# Reshaping an antibody against a bacterial antitoxin

The target is a prevent-host-death family antitoxin from a type II toxin-antitoxin system of a Chloroflexota bacterium. The binder is an antibody Fv, numbered sequentially along each chain.

Target sequence: MEHVIPSGALRRQPGICLARAAQGETFVVLRHGRPIAILRPPRDEDVTERRSATLLWRNLRELLSEGQRKALLITWYGMGTAVLEPLPSNWEEGDEL

Starting binder: VH: EVKLVESGPELKKPGETVKISCKASGFTSTYITMNWVKQAPGKGLKWMGWINVGTGEPTYADDFKGRFAFSLETSASTAYLQINNLKNEDTATYFCARANRYIRFLNYWGQGTTLTVSS VL: DIVMTQAPATLSVTPGDRVSLSCRASQSVDYELYWYQQKSHESPRLLLKYIYTLASGIPSRFSGSGSGSDFTLTINSVEPEDVGMYYCQNTYTSSHTFGGGTKLEIK

Predicted complex (target, then binder):
């Protein structure tokens, strides 16, 4: 199931957003109404750099900036809970660009 | 710039079939969806469903499961709406519109194809 | 399906008026609420995305507000070229339902 969230909603309730991603939801993260990254469920085949979920609370801006450039496995209590990753390279051309 | 050009007006009799085309300036992304929207004369907009340009898989709104078929000709950057066993209630303008699979607002619209079904 | 209810059905105004158009969803649609304008004999065009973000090329006299299931489109100073139909739409479920529309006309 795919939805959108503004980065402000992710900042306010990061634990809820991670739980929803862990339960199978995919989010397109918006900043100022523009898609910037994808937050999705982890898959067994994910091989990517790991980042602590505490960064959602402490350094969300930096985490989102990094997630726009490369895939990051977000870990909570040592477990992979979600993947934050760039928009696909063949993403839609739109009025926001 | 994205442009969507639909085929010309159609005049049909009940029981016939129509195939409406929507030519895009290109299918540049596998995340594009081509949507179809019905507007009966004097009525509002009704979403009919979409087709995923990357996979070719159609999704139909409940009211449009049956006589309606979406298809693609990727080499020609063209989407099609086929309506079988036409009924008088199919008289409407049919718009194609482009979206992204995840970002589902319709920001590019065709000019509309007017279909008249009369005895 | 989520039912989208728009009010009023018709709104007659004088140029320069500030007007508000209502859109109510039968359940929460999160941020997946959009507004479209359709002028006579034209295709719809996107006005607002994600409740309140202006689409490209849309004048700043248009604004959106609301949350959850209750939304408003505001035109802060109506111009004669604003006549037409206005539709809201949600995409929260697999059925991307439009509202019934509000007709804006100049008195």
């Amino acid at each position: 199931m795919e939805h959108v969230i503004p980065s402000g909603a992710l900042r306010r309730q990061p634990g809820i957003c991670l739980a929803r991603a862990a339960q199978g939801e995919t989010f397109v993260v918006l900043r100022h109404g523009r898609p910037i990254a994808i937050l999705r469920p982890p898959r067994d085949e994910d091989v990517t750099e790991r980042r602590s979920a505490t960064l959602l609370w402490r350094n969300l801006r930096e985490l989102l900036s990094e997630g726009q450039r490369k895939a990051l496995l977000i870990t909570w209590y040592g477990m992979g809970t979600a993947v934050l990753e760039p928009l696909p390279s063949n993403w839609e051309e739109g009025d926001e660009l | 710039e994205v442009k969507l050009v639909e085929s010309g007006p159609e005049l049909k009799k009940p029981g016939e079939t129509v195939k409406i085309s929507c030519k895009a300036s290109g299918f540049t992304s596998t995340y594009i969806t081509m949507n179809w929207v019905k507007q009966a004369p004097g009525k509002g907009l009704k979403w009919m469903g979409w087709i995923n340009v990357g996979t070719g898989e159609p999704t139909y709104a409940d009211d449009f499961k049956g006589r309606f078929a979406f298809s693609l000709e990727t080499s020609a950057s063209t989407a099609y709406l086929q309506i079988n066993n036409l009924k008088n209630e199919d008289t409407a303008t049919y718009f194609c519109a482009r979206a992204n699979r995840y970002i589902r607002f319709l920001n590019y619209w065709g000019q509309g194809t007017t279909l008249t079904v009369s005895s | 399906d989520i039912v989208m209810t728009q009010a009023p059905a018709t709104l007659s105004v004088t140029p320069g008026d500030r007007v508000s158009l209502s859109c109510r969803a039968s359940q929460s649609v999160d941020y997946e609420l959009y507004w479209y304008q359709q002028k006579s004999h034209e295709s719809p065009r996107l006005l607002l995305k994600y409740i309140y973000t202006l689409a490209s090329g849309i004048p700043s006299r248009f604004s959106g507000s609301g949350s959850g299931s209750d939304f408003t489109l505001t035109i802060n100073s109506v111009e004669p070229e604003d006549v037409g139909m206005y539709y809201c739409q949600n995409t929260y479920t697999s059925s991307h339902t439009f509202g019934g529309g509000t007709k804006l006309e100049i008195k």

The site combines a strand surface (E2, H3, V4, V28, L30) with a tail that carries W91 and several acidic residues. Nothing here has been made or tested; all structures and binding outcomes are computed.

Each variant is built on and compared with the template, meaning the best design so far.

## 1. Heavy-chain Y102R

Q: Heavy-chain Y102, in CDR-H3, rests against target E2, V28 and W91. Suppose Y102R were present. Would the Fv become a poorer binder?

A: Yes, a much poorer one by prediction, so the template stays. No reliable bound arrangement emerges. A charged side chain probably suits V28 and W91 badly.

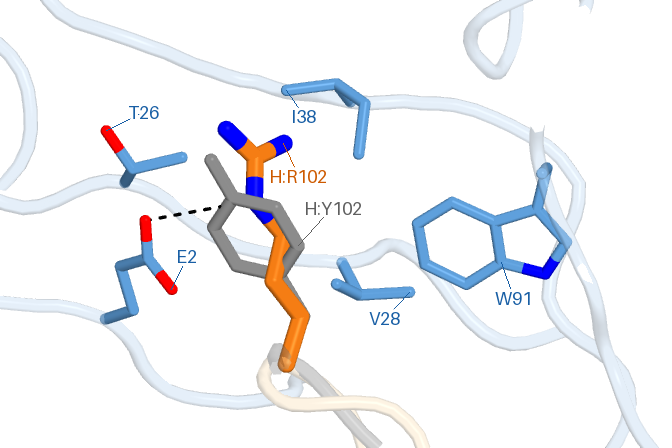
Heavy-chain Y102R near E2, V28 and W91, with the old side chain gray, the new one orange and target residues blue. The close-ups each come from a single predicted structure, whose polar contacts are dashed; only those that persist from model to model count as bonds in the text.

## 2. Heavy-chain R104K

Q: Heavy-chain R104 makes a salt bridge and a backbone hydrogen bond with target E2. Does R104K raise, lower or preserve binding?

A: It raises predicted binding, and the variant becomes the template. Lysine keeps only the hydrogen bond, while heavy-chain Y102 gains target T26 and heavy-chain I103 leaves target P35. The contacts offer no clear explanation for the gain.

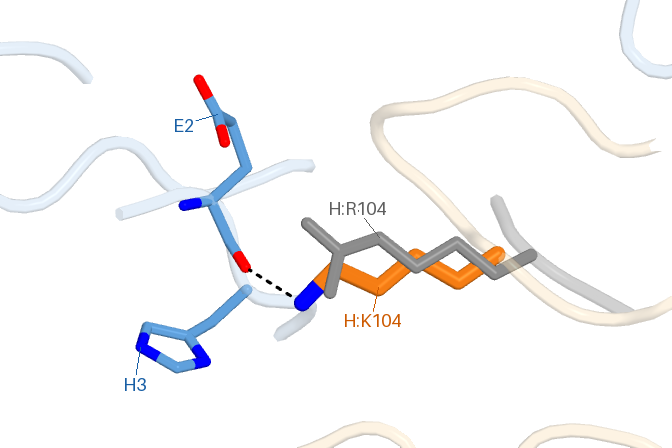
Heavy-chain R104K beside target E2 and H3.

## 3. Heavy-chain Y102R with K104 present

Q: Heavy-chain Y102 now touches target E2, T26, V28 and W91. Is Y102R a good or bad idea here?

A: A bad idea; modelled binding drops sharply. Arginine reaches V28 and W91 and forms a salt bridge with E2, but loses T26, and heavy-chain I103 leaves V28. The charge pair apparently cannot repay the disturbed nonpolar packing.

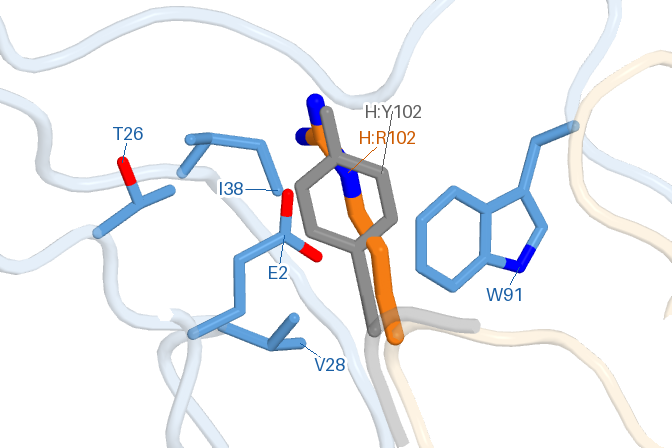
Heavy-chain Y102R among target E2, T26, V28, I38 and W91.

## 4. Heavy-chain Y102K + light-chain Y50R

Q: Heavy-chain Y102 keeps those four partners, and light-chain Y50, in CDR-L2, covers target V4, L30 and G33. Would Y102K + Y50R weaken binding?

A: Yes, greatly, the prediction says, with no dependable placement of the Fv. Both replacements put charge against largely nonpolar surfaces, and either could be responsible.

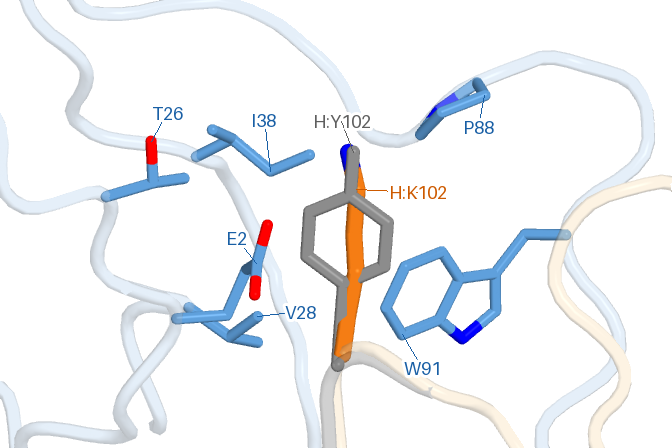
Heavy-chain Y102K, laid onto the earlier design's pose, near target E2, V28 and W91.

## 5. Heavy-chain N100D

Q: Heavy-chain N100, in CDR-H3, lies against target W91. Does N100D raise, lower or preserve binding?

A: It lowers computed binding steeply and leaves the complex uncertain. Aspartate is almost the same shape as asparagine, so the likely problem is negative charge near target E92 and E93.

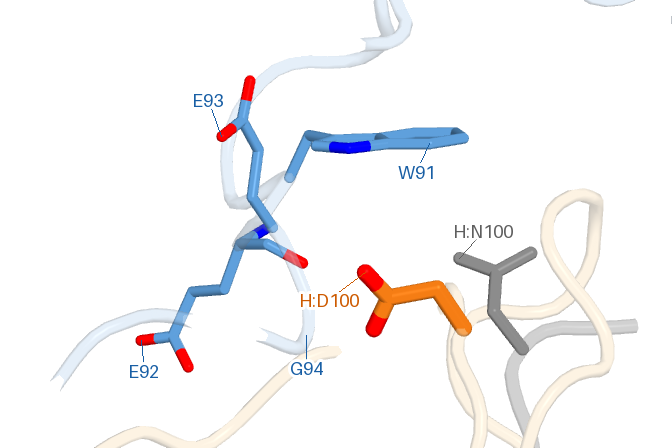
Heavy-chain N100D beside target W91, E92, E93 and G94.

## 6. Light-chain K49N

Q: Light-chain K49, a framework residue, forms salt bridges with target E93 and D95. Good idea or bad: K49N?

A: Bad; expected affinity falls. Asparagine only grazes target G33, and binder contacts with T26, V28 and G33 disappear elsewhere. The lysine's charge probably helps secure the acidic tail.

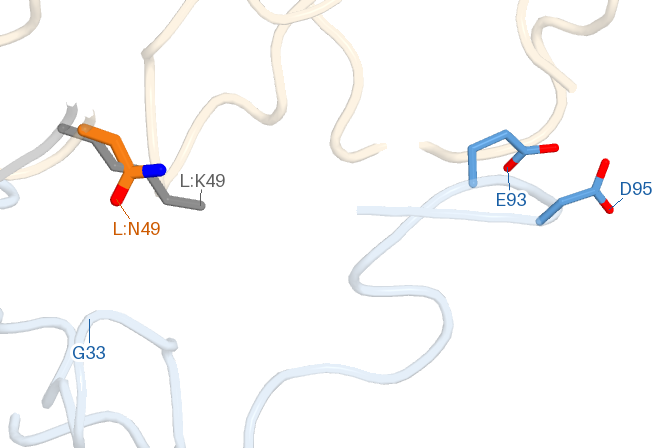
Light-chain K49N with target G33, E93 and D95.

## 7. Heavy-chain R98Y

Q: Heavy-chain R98, at the base of CDR-H3, pairs its charge with target E92. Would R98Y make a poorer binder?

A: Yes, a poorer one in the model. Tyrosine hydrogen-bonds to E92, and light-chain S56 loses touch with target L97. A neutral hydrogen bond seems an incomplete substitute for the salt bridge.

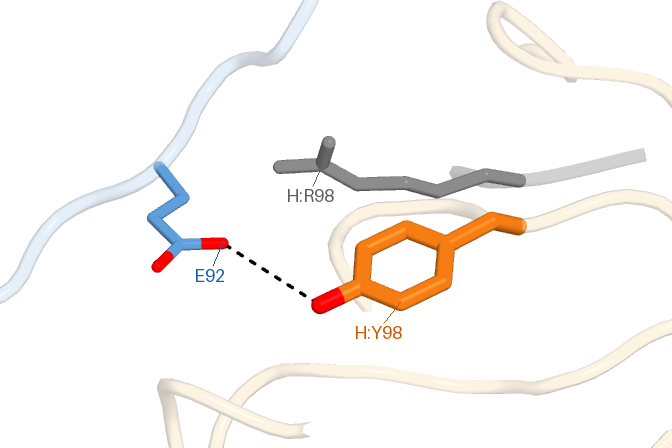
Heavy-chain R98Y next to target E92.

## 8. Heavy-chain Y108N + light-chain K49Y

Q: Heavy-chain Y108 leans on target G94 and hydrogen-bonds to its backbone, while light-chain K49 pairs with E93 and D95. What does Y108N + K49Y do to binding?

A: It lowers predicted binding heavily. N108 finds no lasting partner, and Y49 hydrogen-bonds to target R34 instead of the tail. Heavy-chain F105 gains L97, but contacts with V28 and G33 are lost. Giving up two holds on the tail plausibly explains the drop, though their shares are unknown.

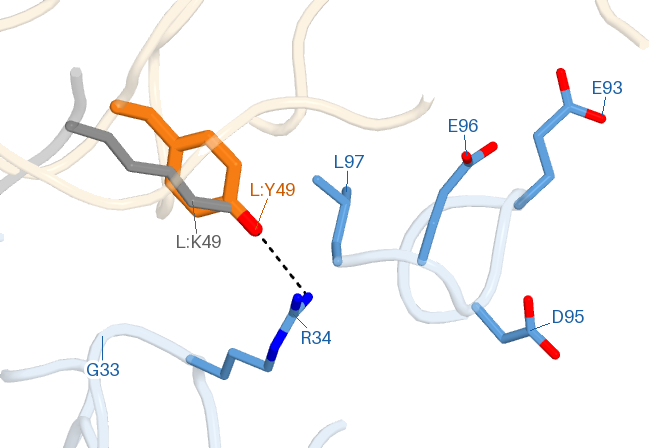
Light-chain K49Y near target R34, E93 and D95.

## 9. Light-chain D30E + E32D

Q: In CDR-L1, light-chain D30 forms a salt bridge with target R20, and E32 touches and hydrogen-bonds to target H3. Is D30E + E32D a good or bad idea?

A: A good idea; computed affinity rises, and this becomes the template. E30 keeps the bridge, and D32 still touches H3 without the hydrogen bond. The light-chain Y92 backbone now bonds to H3, while light-chain S56 leaves L97. The altered lengths may seat the loop better, but neither replacement can be credited alone.

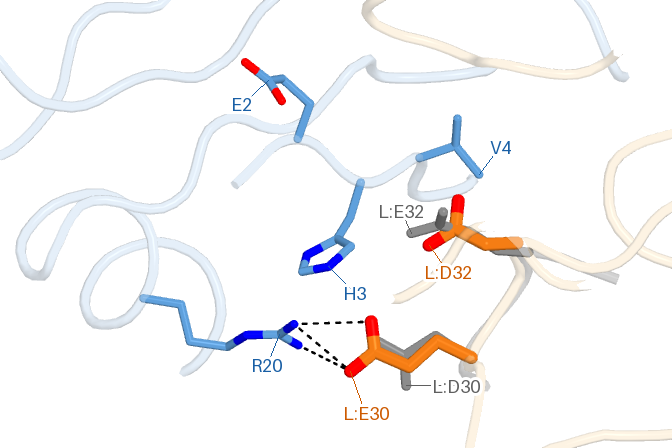
Light-chain D30E + E32D with target H3, V4 and R20.

## 10. Heavy-chain Y31R + Y102I

Q: Heavy-chain Y31, in CDR-H1, touches target P88, N90 and W91 and hydrogen-bonds to the backbone of N90, W91 and E92. Heavy-chain Y102 meets E2, V28 and W91. Would Y31R + Y102I weaken binding?

A: Yes, it is predicted to. I102 retains all three partners, but R31 keeps only P88 and a hydrogen bond to N90, and other tail contacts shift. The reduced hold at position 31 may be the cost, although isoleucine's fit could also matter.

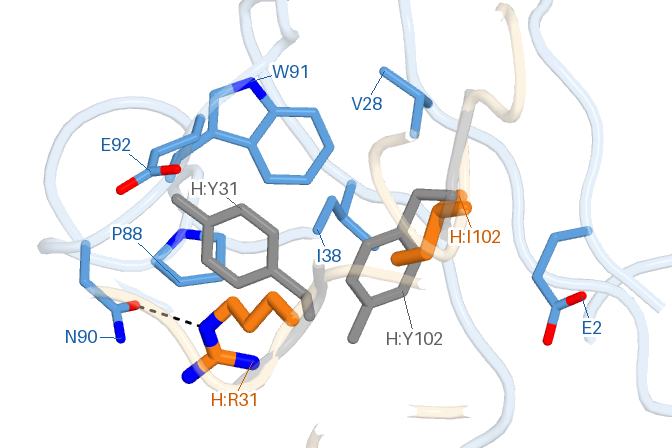
Heavy-chain Y31R + Y102I around target V28, P88, N90 and W91.

## 11. Light-chain E30V + Y92L

Q: Light-chain E30 pairs with target R20, and light-chain Y92, in CDR-L3, touches H3 and bonds to it through its own backbone. Does E30V + Y92L raise, lower or preserve binding?

A: It lowers modelled binding severely. V30 has no stable partner, and L92 touches H3 without the hydrogen bond. The heavy chain also loses contacts with V4, V28 and E92, suggesting that the disturbance spreads across the interface.

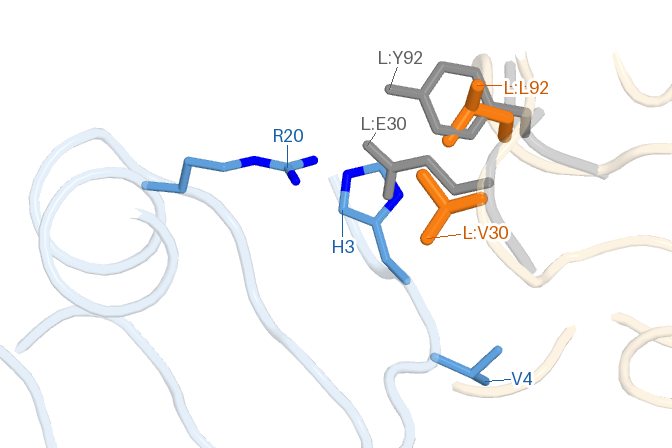
Light-chain E30V + Y92L near target H3, V4 and R20.

## 12. Light-chain S56A

Q: Light-chain S56, in CDR-L2, hydrogen-bonds to the backbone of target D95. Good idea or bad: S56A?

A: Neither, really. Predicted binding holds about steady, and the template keeps serine. Alanine nestles against D95 and L97, which may offset the missing bond.

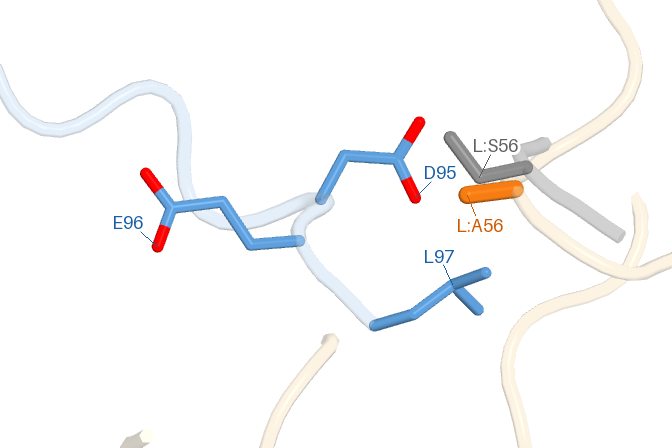
Light-chain S56A beside target D95, E96 and L97.

## 13. Light-chain Y50M

Q: Light-chain Y50 covers target V4, L30 and G33 and hydrogen-bonds to E93. Suppose Y50M were present. Would binding suffer?

A: Yes, greatly, by computation. Methionine keeps V4 and L30 but loses G33 and E93. Light-chain T53 also leaves G33, and contacts around H3 rearrange. Being nonpolar seems insufficient here, since tyrosine's broad ring and hydroxyl link this surface to the tail.

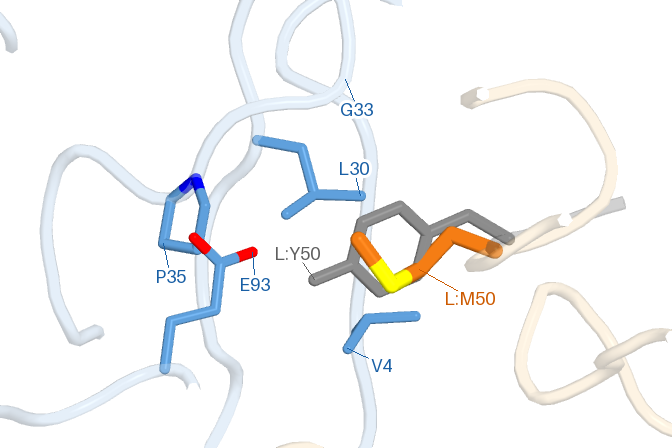
Light-chain Y50M among target V4, L30, G33 and E93.

## 14. Heavy-chain N100D + light-chain Y92W

Q: Heavy-chain N100 touches target W91 and hydrogen-bonds to the E92 backbone, while light-chain Y92 holds H3. How does N100D + Y92W affect binding?

A: It lowers expected binding sharply, and no trustworthy complex results. N100D did the same alone on an earlier template, so charge repulsion may suffice as an explanation. Tryptophan's effect remains unknown.

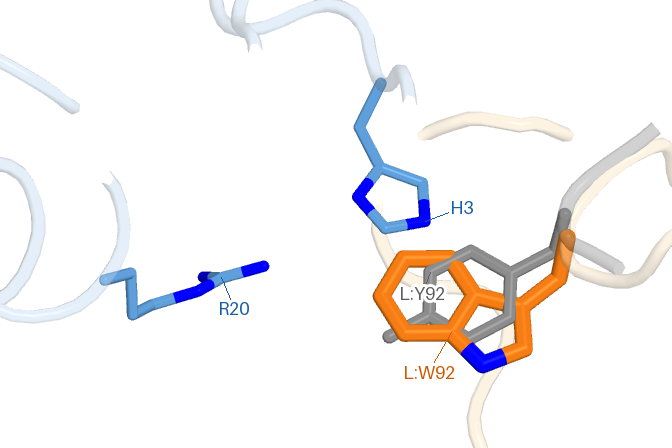
Light-chain Y92W near target H3 and R20.

## 15. Heavy-chain S29T + I103K

Q: Heavy-chain S29, in CDR-H1, touches target N90, and heavy-chain I103 sits among V4, V28, W91 and E93. Is S29T + I103K a good or bad idea?

A: A bad idea; predicted binding plunges, and the model cannot settle on a placement. Burying lysine in a mostly nonpolar cluster is the likelier cause, though threonine is not examined separately.

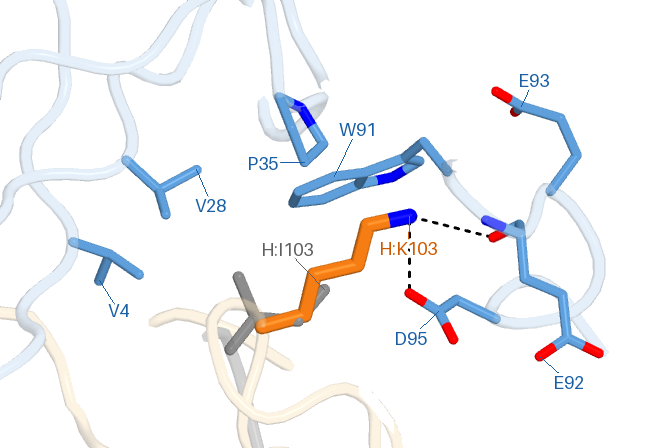
Heavy-chain I103K among target V4, V28, W91 and E93.

## 16. Heavy-chain Y102M

Q: Heavy-chain Y102 rests against target E2, V28 and W91. Would Y102M make a poorer binder?

A: No, a better one by prediction, and it becomes the template. Methionine keeps those partners and adds I38. Heavy-chain T30 and N107 gain hydrogen bonds to N90 and D95, while heavy-chain Y108 and light-chain Y50 lose theirs to G94 and E93. A flexible, unbranched, uncharged side chain probably fills this pocket more closely.

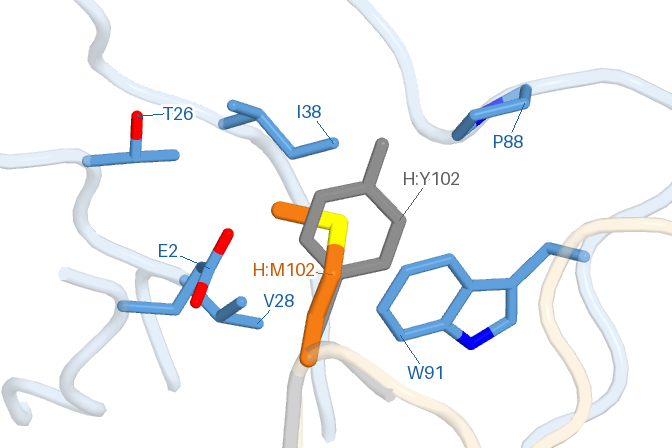
Heavy-chain Y102M with target E2, V28, I38 and W91.

## 17. Light-chain E30V

Q: Light-chain E30 still forms its salt bridge with target R20. Does E30V alone raise, lower or preserve binding?

A: It lowers computed binding. Valine makes no persistent contact, light-chain Y31 loses target A9 and R12, and light-chain D32 loses its bond to the V4 backbone. The salt bridge appears to position the rest of CDR-L1.

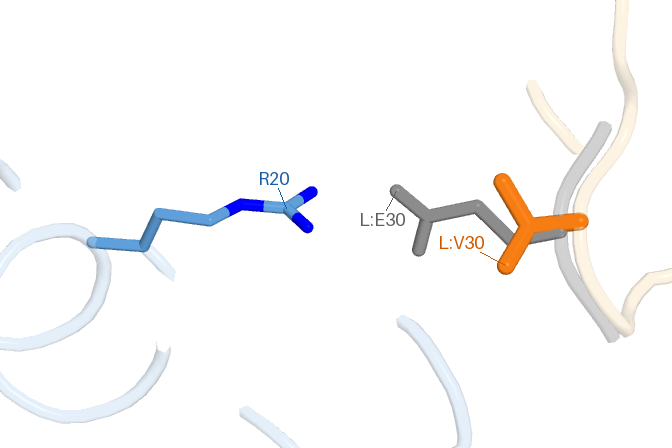
Light-chain E30V opposite target R20.

## 18. Heavy-chain I103T + F105Y

Q: Heavy-chain I103 touches target V4, V28, W91 and E93, and heavy-chain F105 lies along E93 and D95. Good idea or bad: I103T + F105Y?

A: Neither; modelled binding is about level, so the template stays. T103 keeps W91 but gives up V4 and V28, while Y105 retains both partners. Each new hydroxyl bonds to E93, perhaps offsetting the lost packing and the weaker hold of heavy-chain N107 and light-chain S56 on D95.

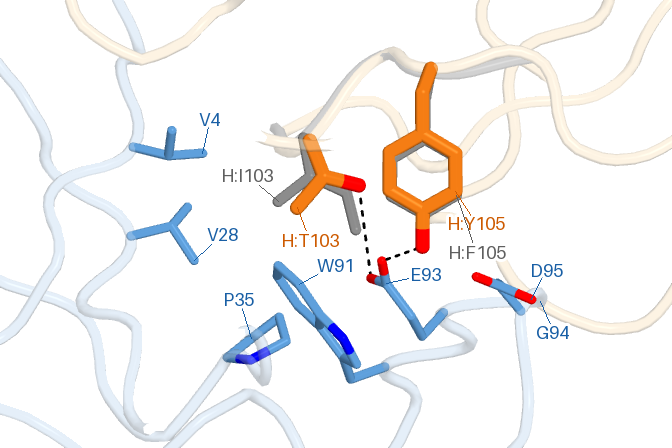
Heavy-chain I103T + F105Y near target W91, E93 and D95.

## The resulting design

The best design is variant 16, carrying heavy-chain Y102M + R104K and light-chain D30E + E32D. It is predicted to bind far better than the start, with a confidently modelled interface.

Final binder: VH: EVKLVESGPELKKPGETVKISCKASGFTSTYITMNWVKQAPGKGLKWMGWINVGTGEPTYADDFKGRFAFSLETSASTAYLQINNLKNEDTATYFCARANRMIKFLNYWGQGTTLTVSS VL: DIVMTQAPATLSVTPGDRVSLSCRASQSVEYDLYWYQQKSHESPRLLLKYIYTLASGIPSRFSGSGSGSDFTLTINSVEPEDVGMYYCQNTYTSSHTFGGGTKLEIK

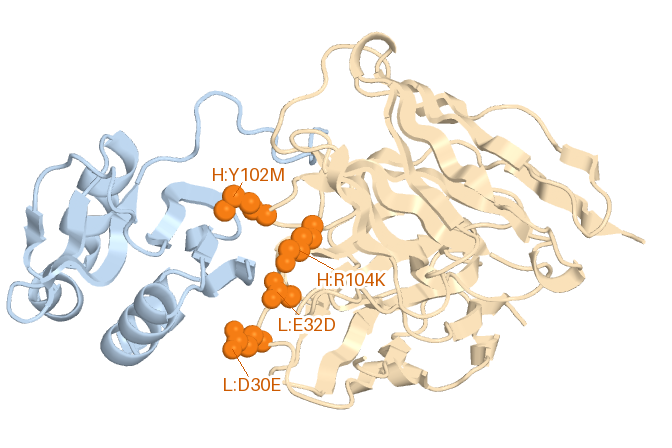
The whole final complex, with the target pale blue, the binder pale orange and side chains that differ from the start as orange spheres.

## What this target wants

The predictions favor uncharged side chains against the target's nonpolar core: methionine at heavy-chain 102 for V28, I38 and W91, isoleucine at heavy-chain 103, and tyrosine at light-chain 50 for V4, L30 and G33. Threonine at 103 is tolerated alongside heavy-chain F105Y.

Along the acidic tail, they favor positive heavy-chain R98 and light-chain K49, neutral heavy-chain N100 and, less certainly, tyrosines at heavy-chain 31 and 108. Light-chain 56 accepts serine or alanine. Elsewhere, they favor heavy-chain K104 at the E2 backbone and the light-chain pair E30 and D32, facing R20 and H3.

They argue against positive charge at heavy-chain 102 and probably 103, negative charge at heavy-chain 100, removal of the ring at light-chain 50, and breaking the salt bridges to R20 or the tail.